# Side-chain changes at a nanobody interface with an HPt domain-containing protein

Target, an HPt domain-containing protein from Kiritimatiellales (possibly a single domain of it): MSDGGNPREWIAEYIPDLEQRMNAFAVEAMEMDEELKEAFCSELALQSGELEAGLRDNDHERIRRAAHSIKGMGGTIGLPEISVLAEEIGSCVKEGREERCAELARAFIQWSRNYTGQGS

Starting nanobody (VHH): EVQLVESGGGLVQPGGSLRLSCAASGRISLILEMGWFRQAPGQEREFVALISWYIGSTDYSDSAKGRFTISRDNAKNTVYLQMNSLKPEDTGVYFCAARALGTGGRYYWGQGTQVTVSS

The two are predicted to dock like this:
């Protein structure tokens, strides 16, 4: 489960119907210059931190807020697969599937470190 | 900056309906999500509904689900909250909220609009 490859590929290992679900988030991506890309990376890092804190503190509302924010950003930046992953995290916390929620959230957090440059 | 102006609050009988509006102005191209929070006397401000600006995904509190509908009009930079089957427990000040890129996750807030559900 590495974030060294295409996020679509590793997310599909967790979410077999990923491609069908991506259609709901396949909006026209926002045109972005480098400054805007950096701002979105900072926002993703912020929400990844909120997700991590929510897991640490067993704070379900914090996890739900972070997941919803990430879901809204994935499609916007041209990564609808990230929106699907975040949607599943949100569903898992609502349904009390704590182990799956933690599994998906940790995978997102690991990927986000590489994507945002926090892990280099 | 983003400025938020709410309207549509008022006094309504139990079972009635209200439609809240919130118009955004300023640096609206950076808005990531908008929505509504409410605060009853003596209580903390609580989440009601949020909508992601670009993709239109919605999230509702348990108390709002099934009775309230959030929607947006991107062309007018406006978010709406249709509130049906109102109960006395829905009474409070309803605040429009927006989260924009570059704020460190902070919300912008409107001044609030009073909703009172009373016979």
């Amino acid at each position: 489960m590495s974030d060294g490859g295409n996020p679509r590929e590793w997310i599909a290992e967790y979410i077999p119907d990923l491609e069908q679900r991506m259609n709901a988030f396949a909006v026209e991506a926002m045109e972005m210059d480098e400054e805007l890309k950096e701002a979105f990376c900072s926002e993703l890092a912020l929400q990844s931190g909120e997700l991590e804190a929510g897991l640490r503190d067993n704070d379900h509302e914090r996890i739900r807020r972070a997941a919803h924010s990430i879901k809204g950003m994935g499609g916007t930046i041209g990564l609808p697969e990230i929106s699907v992953l975040a949607e599943e995290i949100g569903s898992c916390v609502k349904e009390g599937r704590e182990e799956r929620c933690a599994e998906l959230a940790r995978a997102f957090i690991q990927w986000s470190r590489n994507y945002t440059g926090q892990g280099s | 900056e983003v400025q938020l102006v709410e309207s549509g609050g008022g006094l309504v009988q139990p079972g009635g309906s209200l439609r809240l509006s919130c118009a955004a102005s300023g640096r609206i191209s950076l808005i990531l999500e908008m929505g509504w929070f409410r605060q009853a006397p003596g209580q903390e401000r609580e989440f009601v509904a949020l909508i992601s600006w670009y993709i239109g995904s919605t999230d509702y509190s348990d108390s709002a689900k099934g009775r309230f509908t959030i929607s947006r009009d991107n062309a007018k930079n406006t978010v709406y909250l249709q509130m049906n089957s109102l109960k006395p427990e829905d009474t409070g000040v309803y605040f429009c909220a927006a989260r924009a890129l570059g704020t460190g996750g902070r919300y912008y807030w409107g001044q609030g609009t009073q909703v009172t559900v009373s016979s």

The site was largely helical. In the starting model, binder L32, R99 and L101 met a surface formed by target A39, F40, E43 and S69. In CDR2, binder Y54 and I55 covered a mostly nonpolar patch that included target F25, V27, M30 and T76, while binder D59 faced target R64, R65 and H68.

All structures and binding outcomes were computational predictions, and none was tested by experiment. Residues are numbered sequentially along each chain, without an antibody numbering scheme. Each design was made from and compared with the best one so far, termed the current lead.

## CDR3 and its neighbours

The first design introduced G105A in CDR3, where the glycine had grazed target E43 and L46. Predicted binding was reduced. The alanine kept only a marginal contact with target L46, a difference too small to explain the result.

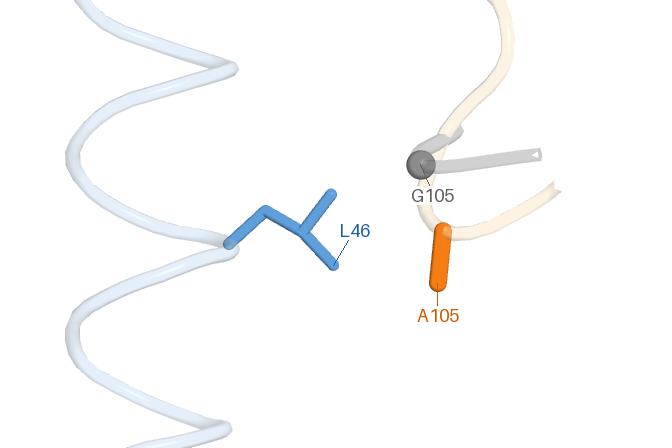
G105A is shown beside target L46, with the old side chain in gray, the new one in orange and the target in blue. The close-ups each come from a single predicted structure, whose polar contacts are dashed; the text goes by what most predictions agree on, which may be fewer bonds.

S57Q in CDR2 was combined with L101I in CDR3. The serine had lightly touched target F25, H68 and K71, and the leucine had rested against target A39, F40 and E43. The pair was predicted to be deleterious. Binder Q57 settled against target F25, while I101 kept target A39 and F40 but lost E43. The β-branched isoleucine may have fitted less well, although neither change was isolated.

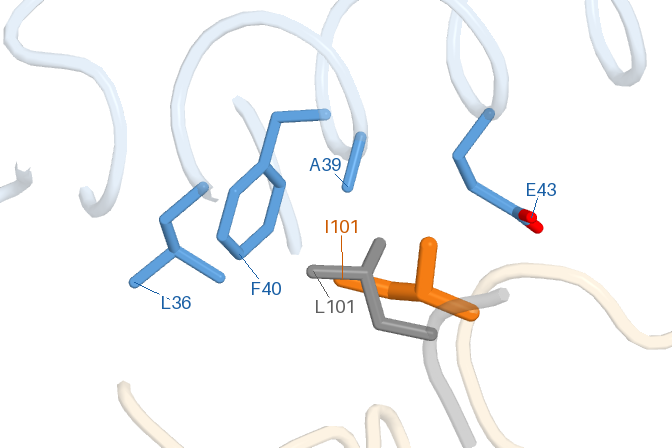
L101I is shown with target L36, A39, F40 and E43.

L101F alone replaced the same leucine over target A39, F40 and E43, and it reduced predicted binding. The ring reached target M30 but gave up E43, and binder L32 shifted from target F40 to M73. The extra bulk probably disturbed packing that leucine had allowed.

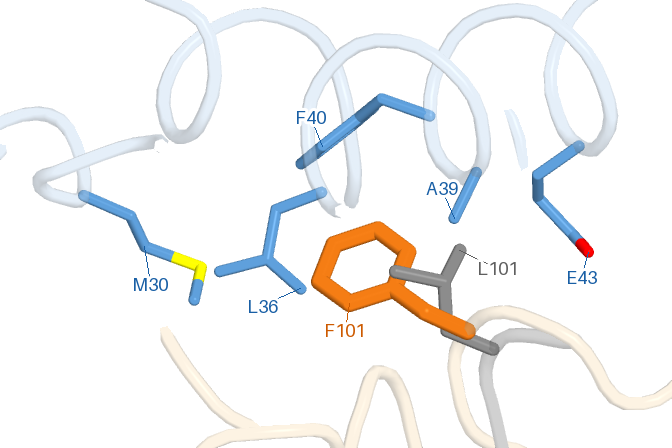
L101F is shown with target M30, L36, A39, F40 and E43.

## Around target H68

E33Q removed the charge from a CDR1 glutamate that lay just within reach of target H68 and S69. This change was predicted to be deleterious. The glutamine and the backbone of binder S57 both gained hydrogen bonds to target H68, so the contacts did not account for the loss. The negative charge may have been useful near the target's basic residues.

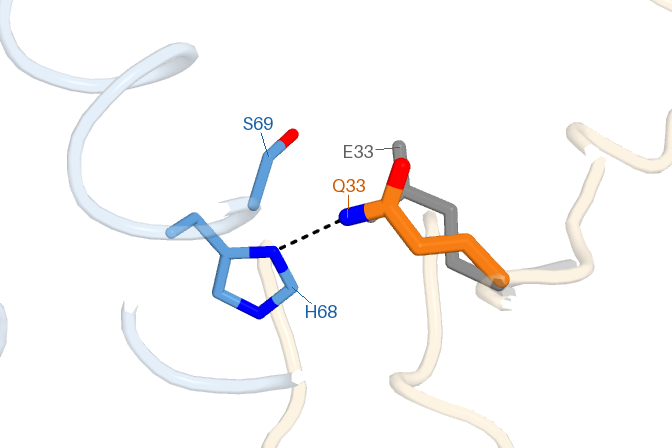
E33Q is shown with target H68 and S69.

In CDR2, S52Y enlarged a serine that had only skimmed target H68 and G72. Predicted binding was reduced, even though the tyrosine packed against both residues and hydrogen-bonded to the histidine. Accommodating a large ring so near the target helix may have cost more than these contacts returned.

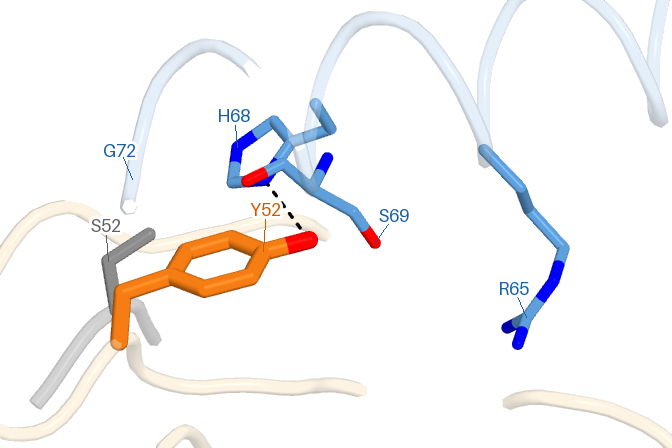
S52Y is shown with target R65, H68, S69 and G72.

S57L placed a nonpolar side chain where the serine had loosely bordered target F25, H68 and K71. It reduced predicted binding. The leucine lay against target F25 and K71, but binder I55 lost its own contact with F25, suggesting that the longer side chain competed with its neighbour for one surface.

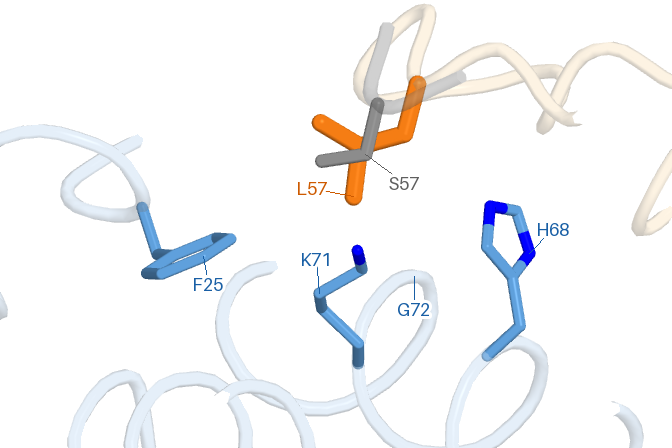
S57L is shown with target F25, H68, K71 and G72.

## The surfaces at target L36 and R65

The next design paired L30Y with E33N in CDR1. The leucine had brushed target L36, and the glutamate target H68 and S69. Together the changes were predicted to be deleterious. Binder Y30 packed against target L36, whereas N33 retained only a faint contact with target S69. Loss of the negative charge would also fit the E33Q result, but the tyrosine's share could not be separated.

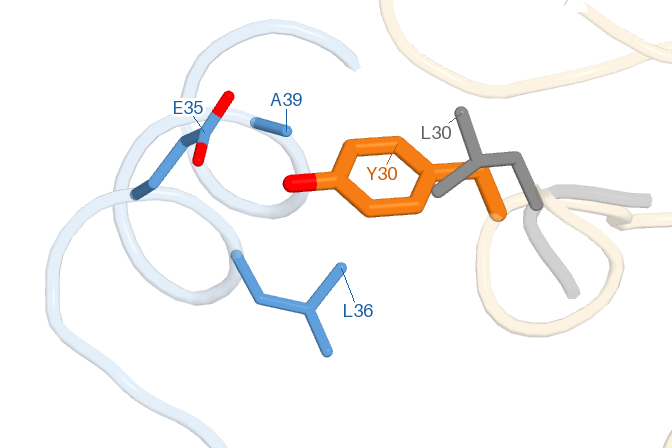
L30Y is shown with target E35, L36 and A39.

L101R put a charged side chain in place of the leucine covering target A39, F40 and E43. Predicted binding was greatly reduced. The complex could not be modelled reliably, so no new contacts could be assigned. Despite the nearby target E43, this surface appeared to need compact, nonpolar packing.

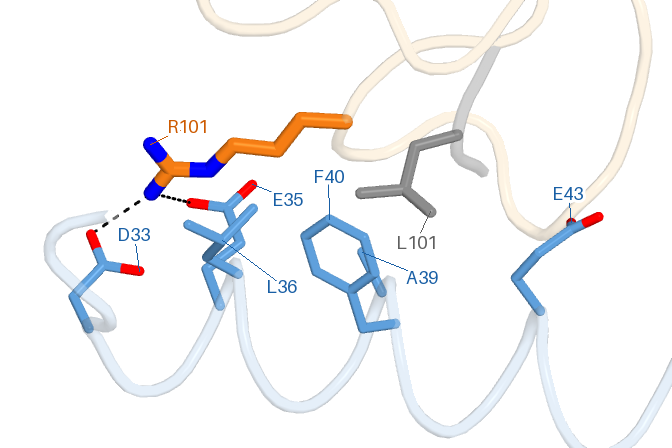
L101R is shown with target D33, E35, L36, A39, F40 and E43.

L50F altered a CDR2 leucine at the fringe of target R65 and H68. Predicted binding was essentially unchanged, and the starting nanobody remained the current lead. The ring engaged those residues no more closely than leucine had. Contacts gained elsewhere, including hydrogen bonds from binder E33 to target S69 and from the binder S57 backbone to target H68, brought no evident benefit.

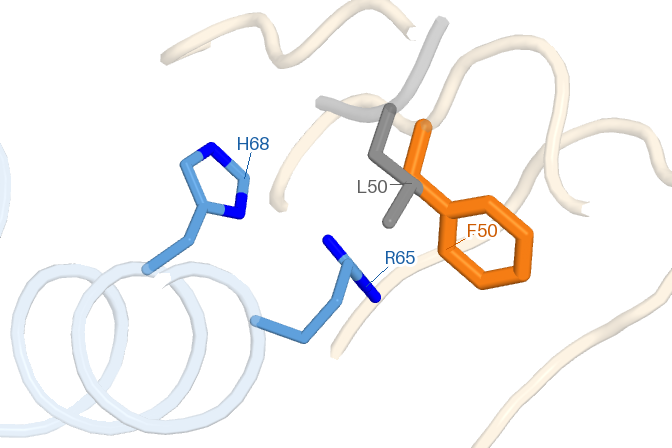
L50F is shown with target R65 and H68.

L30P replaced the CDR1 leucine that had made glancing contact with target L36. Predicted binding was improved, and this design became the current lead. The proline sat more closely against target L36. Its ring restricts the backbone, so it may also have steadied the loop in a suitable conformation.

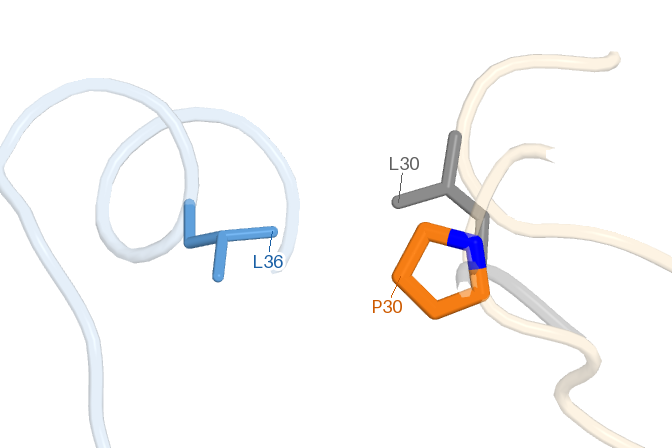
L30P is shown with target L36.

## The CDR2 contact surface

Y54L changed a CDR2 tyrosine that, in the current lead, lay against target V27, M30 and T76 and hydrogen-bonded to the backbone of target E28. The change was predicted to be deleterious. Of those partners, leucine kept only T76. Binder I55 traded target G75 for K71, and binder F47 and D59 lost their respective packing and salt bridge with target R65. Leucine probably could not span the patch as an aromatic ring did.

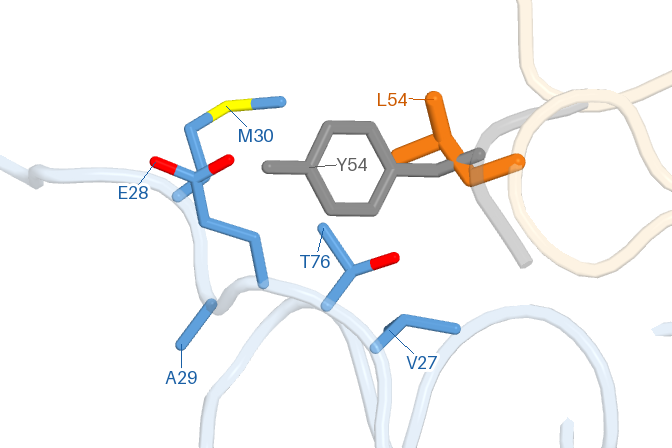
Y54L is shown with target V27, E28, A29, M30 and T76.

Y54F was then made together with D59L. The tyrosine had contacted target V27, E28, M30 and T76, and the aspartate had formed salt bridges with target R64 and R65 while resting on H68. Predicted binding was greatly improved, and both changes joined L30P in the current lead.

Binder F54 packed against target M30, F40 and T76, and L59 against target R64, R65 and H68. Binder framework residues F37 and F47 gained target R65 and E61, respectively. Binder I55 exchanged target V27 and G75 for K71, and binder L32 lost target F40. Phenylalanine plausibly suited the nonpolar patch, while leucine may have covered the aliphatic parts of the arginines without the cost of desolvating a carboxylate. Neither change could be credited alone.

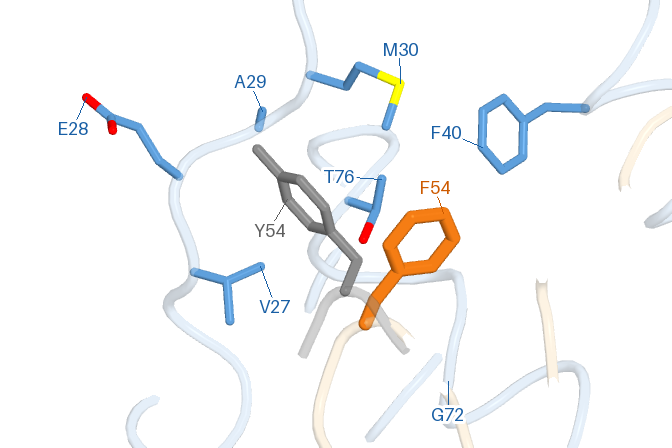
Y54F is shown with target residues including V27, E28, M30, F40 and T76.

## Central and peripheral positions in CDR2 and CDR3

T58N in CDR2 and G104E in CDR3 altered residues in slight contact with target H68 and L46, respectively. The combination was predicted to be neutral and was not carried forward. Both new side chains remained just as loosely engaged, consistent with positions peripheral to the interface.

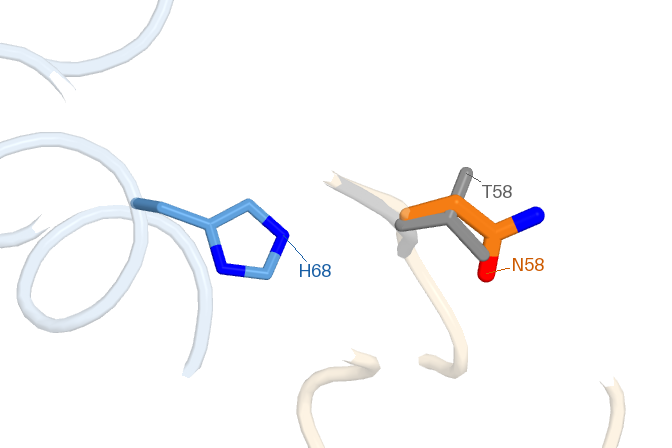
T58N is shown with target H68.

L59D restored the original aspartate and was accompanied by R99Q in CDR3. The leucine had covered target R64, R65 and H68, while the arginine had formed a salt bridge with target E43 and a hydrogen bond with S69. This design sharply reduced predicted binding.

Binder D59 formed salt bridges with target R64 and K94 and stayed against H68, but Q99 only grazed target E43, Q47 and S69. Binder S57 lost its hydrogen bonds to target H68, and binder F47 left target E61. New packing by binder P30, L32 and I55 did not compensate. Losing either the arginine's charge pair or the leucine's packing could have been responsible, as could both.

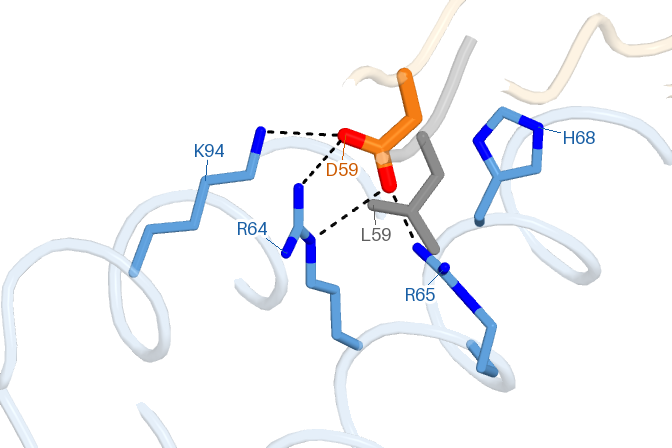
L59D is shown with target R64, R65, H68 and K94.

Another design joined I51V in CDR2 to G104E, where the old residues had scarcely reached target H68 and L46, respectively. Predicted binding was about unchanged, and the current lead was kept. The new residues made the same marginal contacts, again suggesting tolerant positions.

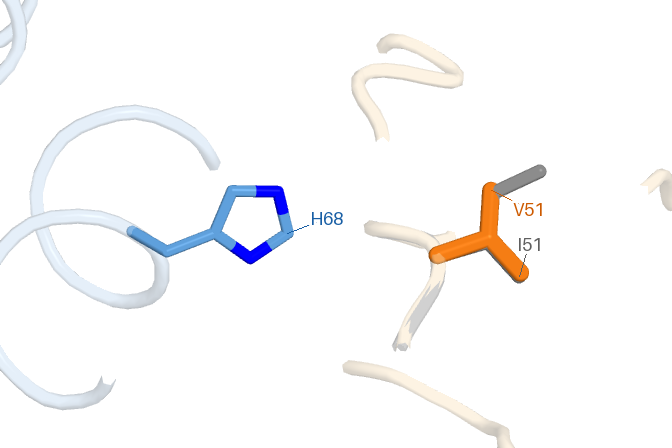
I51V is shown with target H68.

L59F substituted an aromatic ring for the leucine lying across target R64, R65 and H68. It was predicted to be strongly deleterious. The phenylalanine met the same residues, but binder F47 lost target E61 and R65. Binder S57 gained a hydrogen bond to target K71, and binder L101 gained packing with target E43. The larger ring may have held the framework away from the target, suggesting that size mattered here as well as hydrophobicity.

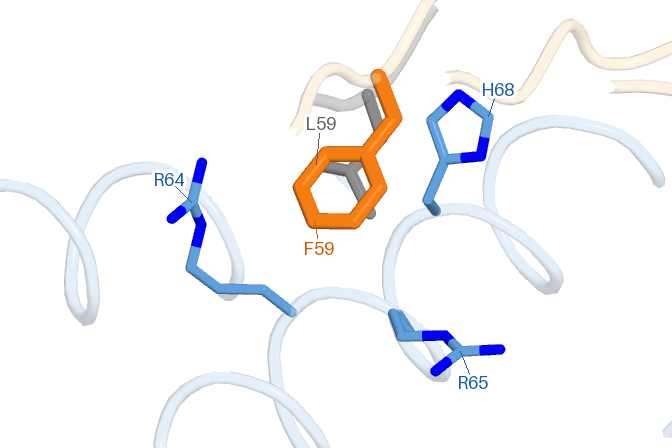
L59F is shown with target R64, R65 and H68.

G105L replaced the CDR3 glycine, which in the current lead made only a faint contact with target L46. The change was predicted to be neutral and was not retained. The leucine reached target E50 without evident gain. The contacts did not explain why leucine was tolerated when alanine had not been, although the two were tried in different backgrounds.

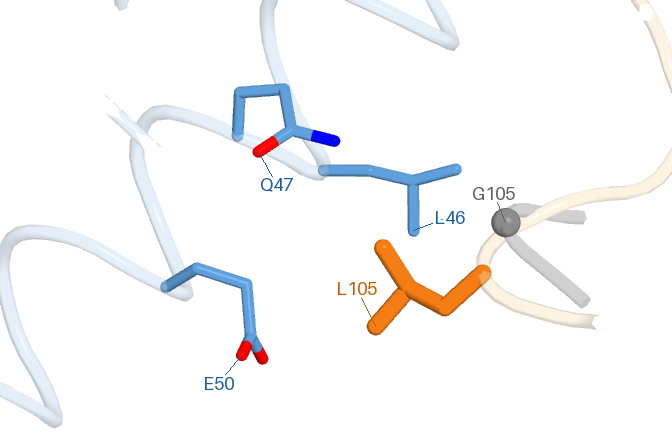
G105L is shown with target L46, Q47 and E50.

## The interface as a whole

The best design carried L30P, Y54F and D59L. Its predicted binding was greatly improved over that of the starting nanobody, and its interface was modelled with confidence.

Final sequence: EVQLVESGGGLVQPGGSLRLSCAASGRISPILEMGWFRQAPGQEREFVALISWFIGSTLYSDSAKGRFTISRDNAKNTVYLQMNSLKPEDTGVYFCAARALGTGGRYYWGQGTQVTVSS

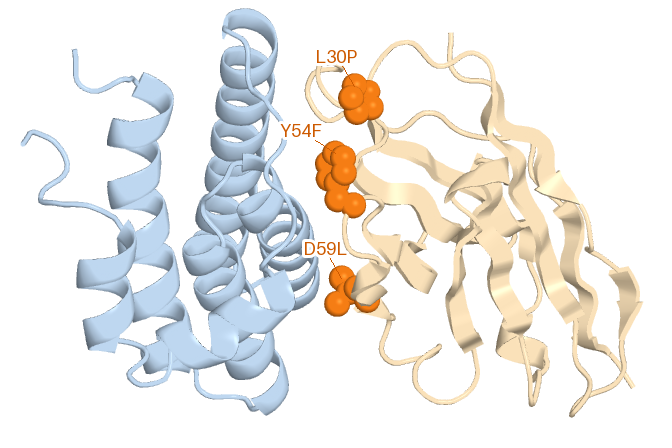
The whole final complex is shown with the target in pale blue, the binder in pale orange and the side chains that differ from the start as orange spheres.

The predictions favored nonpolar side chains of particular sizes: an aromatic ring at binder position 54 against target M30 and T76, leucine at binder 59 across target R64, R65 and H68, and leucine at binder 101 on target A39 and F40. Proline was favored at binder 30, beside target L36. The best model also had binder R99 paired with target E43, binder S57 hydrogen-bonded to target H68, and binder F37 and F47 against target R65. The benefits of F54 and L59 were seen only together, and R99 was never changed alone.

The predictions disfavored isoleucine, phenylalanine and especially arginine at binder 101, phenylalanine at 59, leucine at 54 and alanine at 105. They also argued against enlarging binder S52 or S57 and against neutralizing binder E33, whereas the changes tried at 50, 51, 58 and 104 made little difference. Additional contacts alone were a poor guide to predicted binding, which favored side chains that fitted their own patch while leaving room for their neighbours.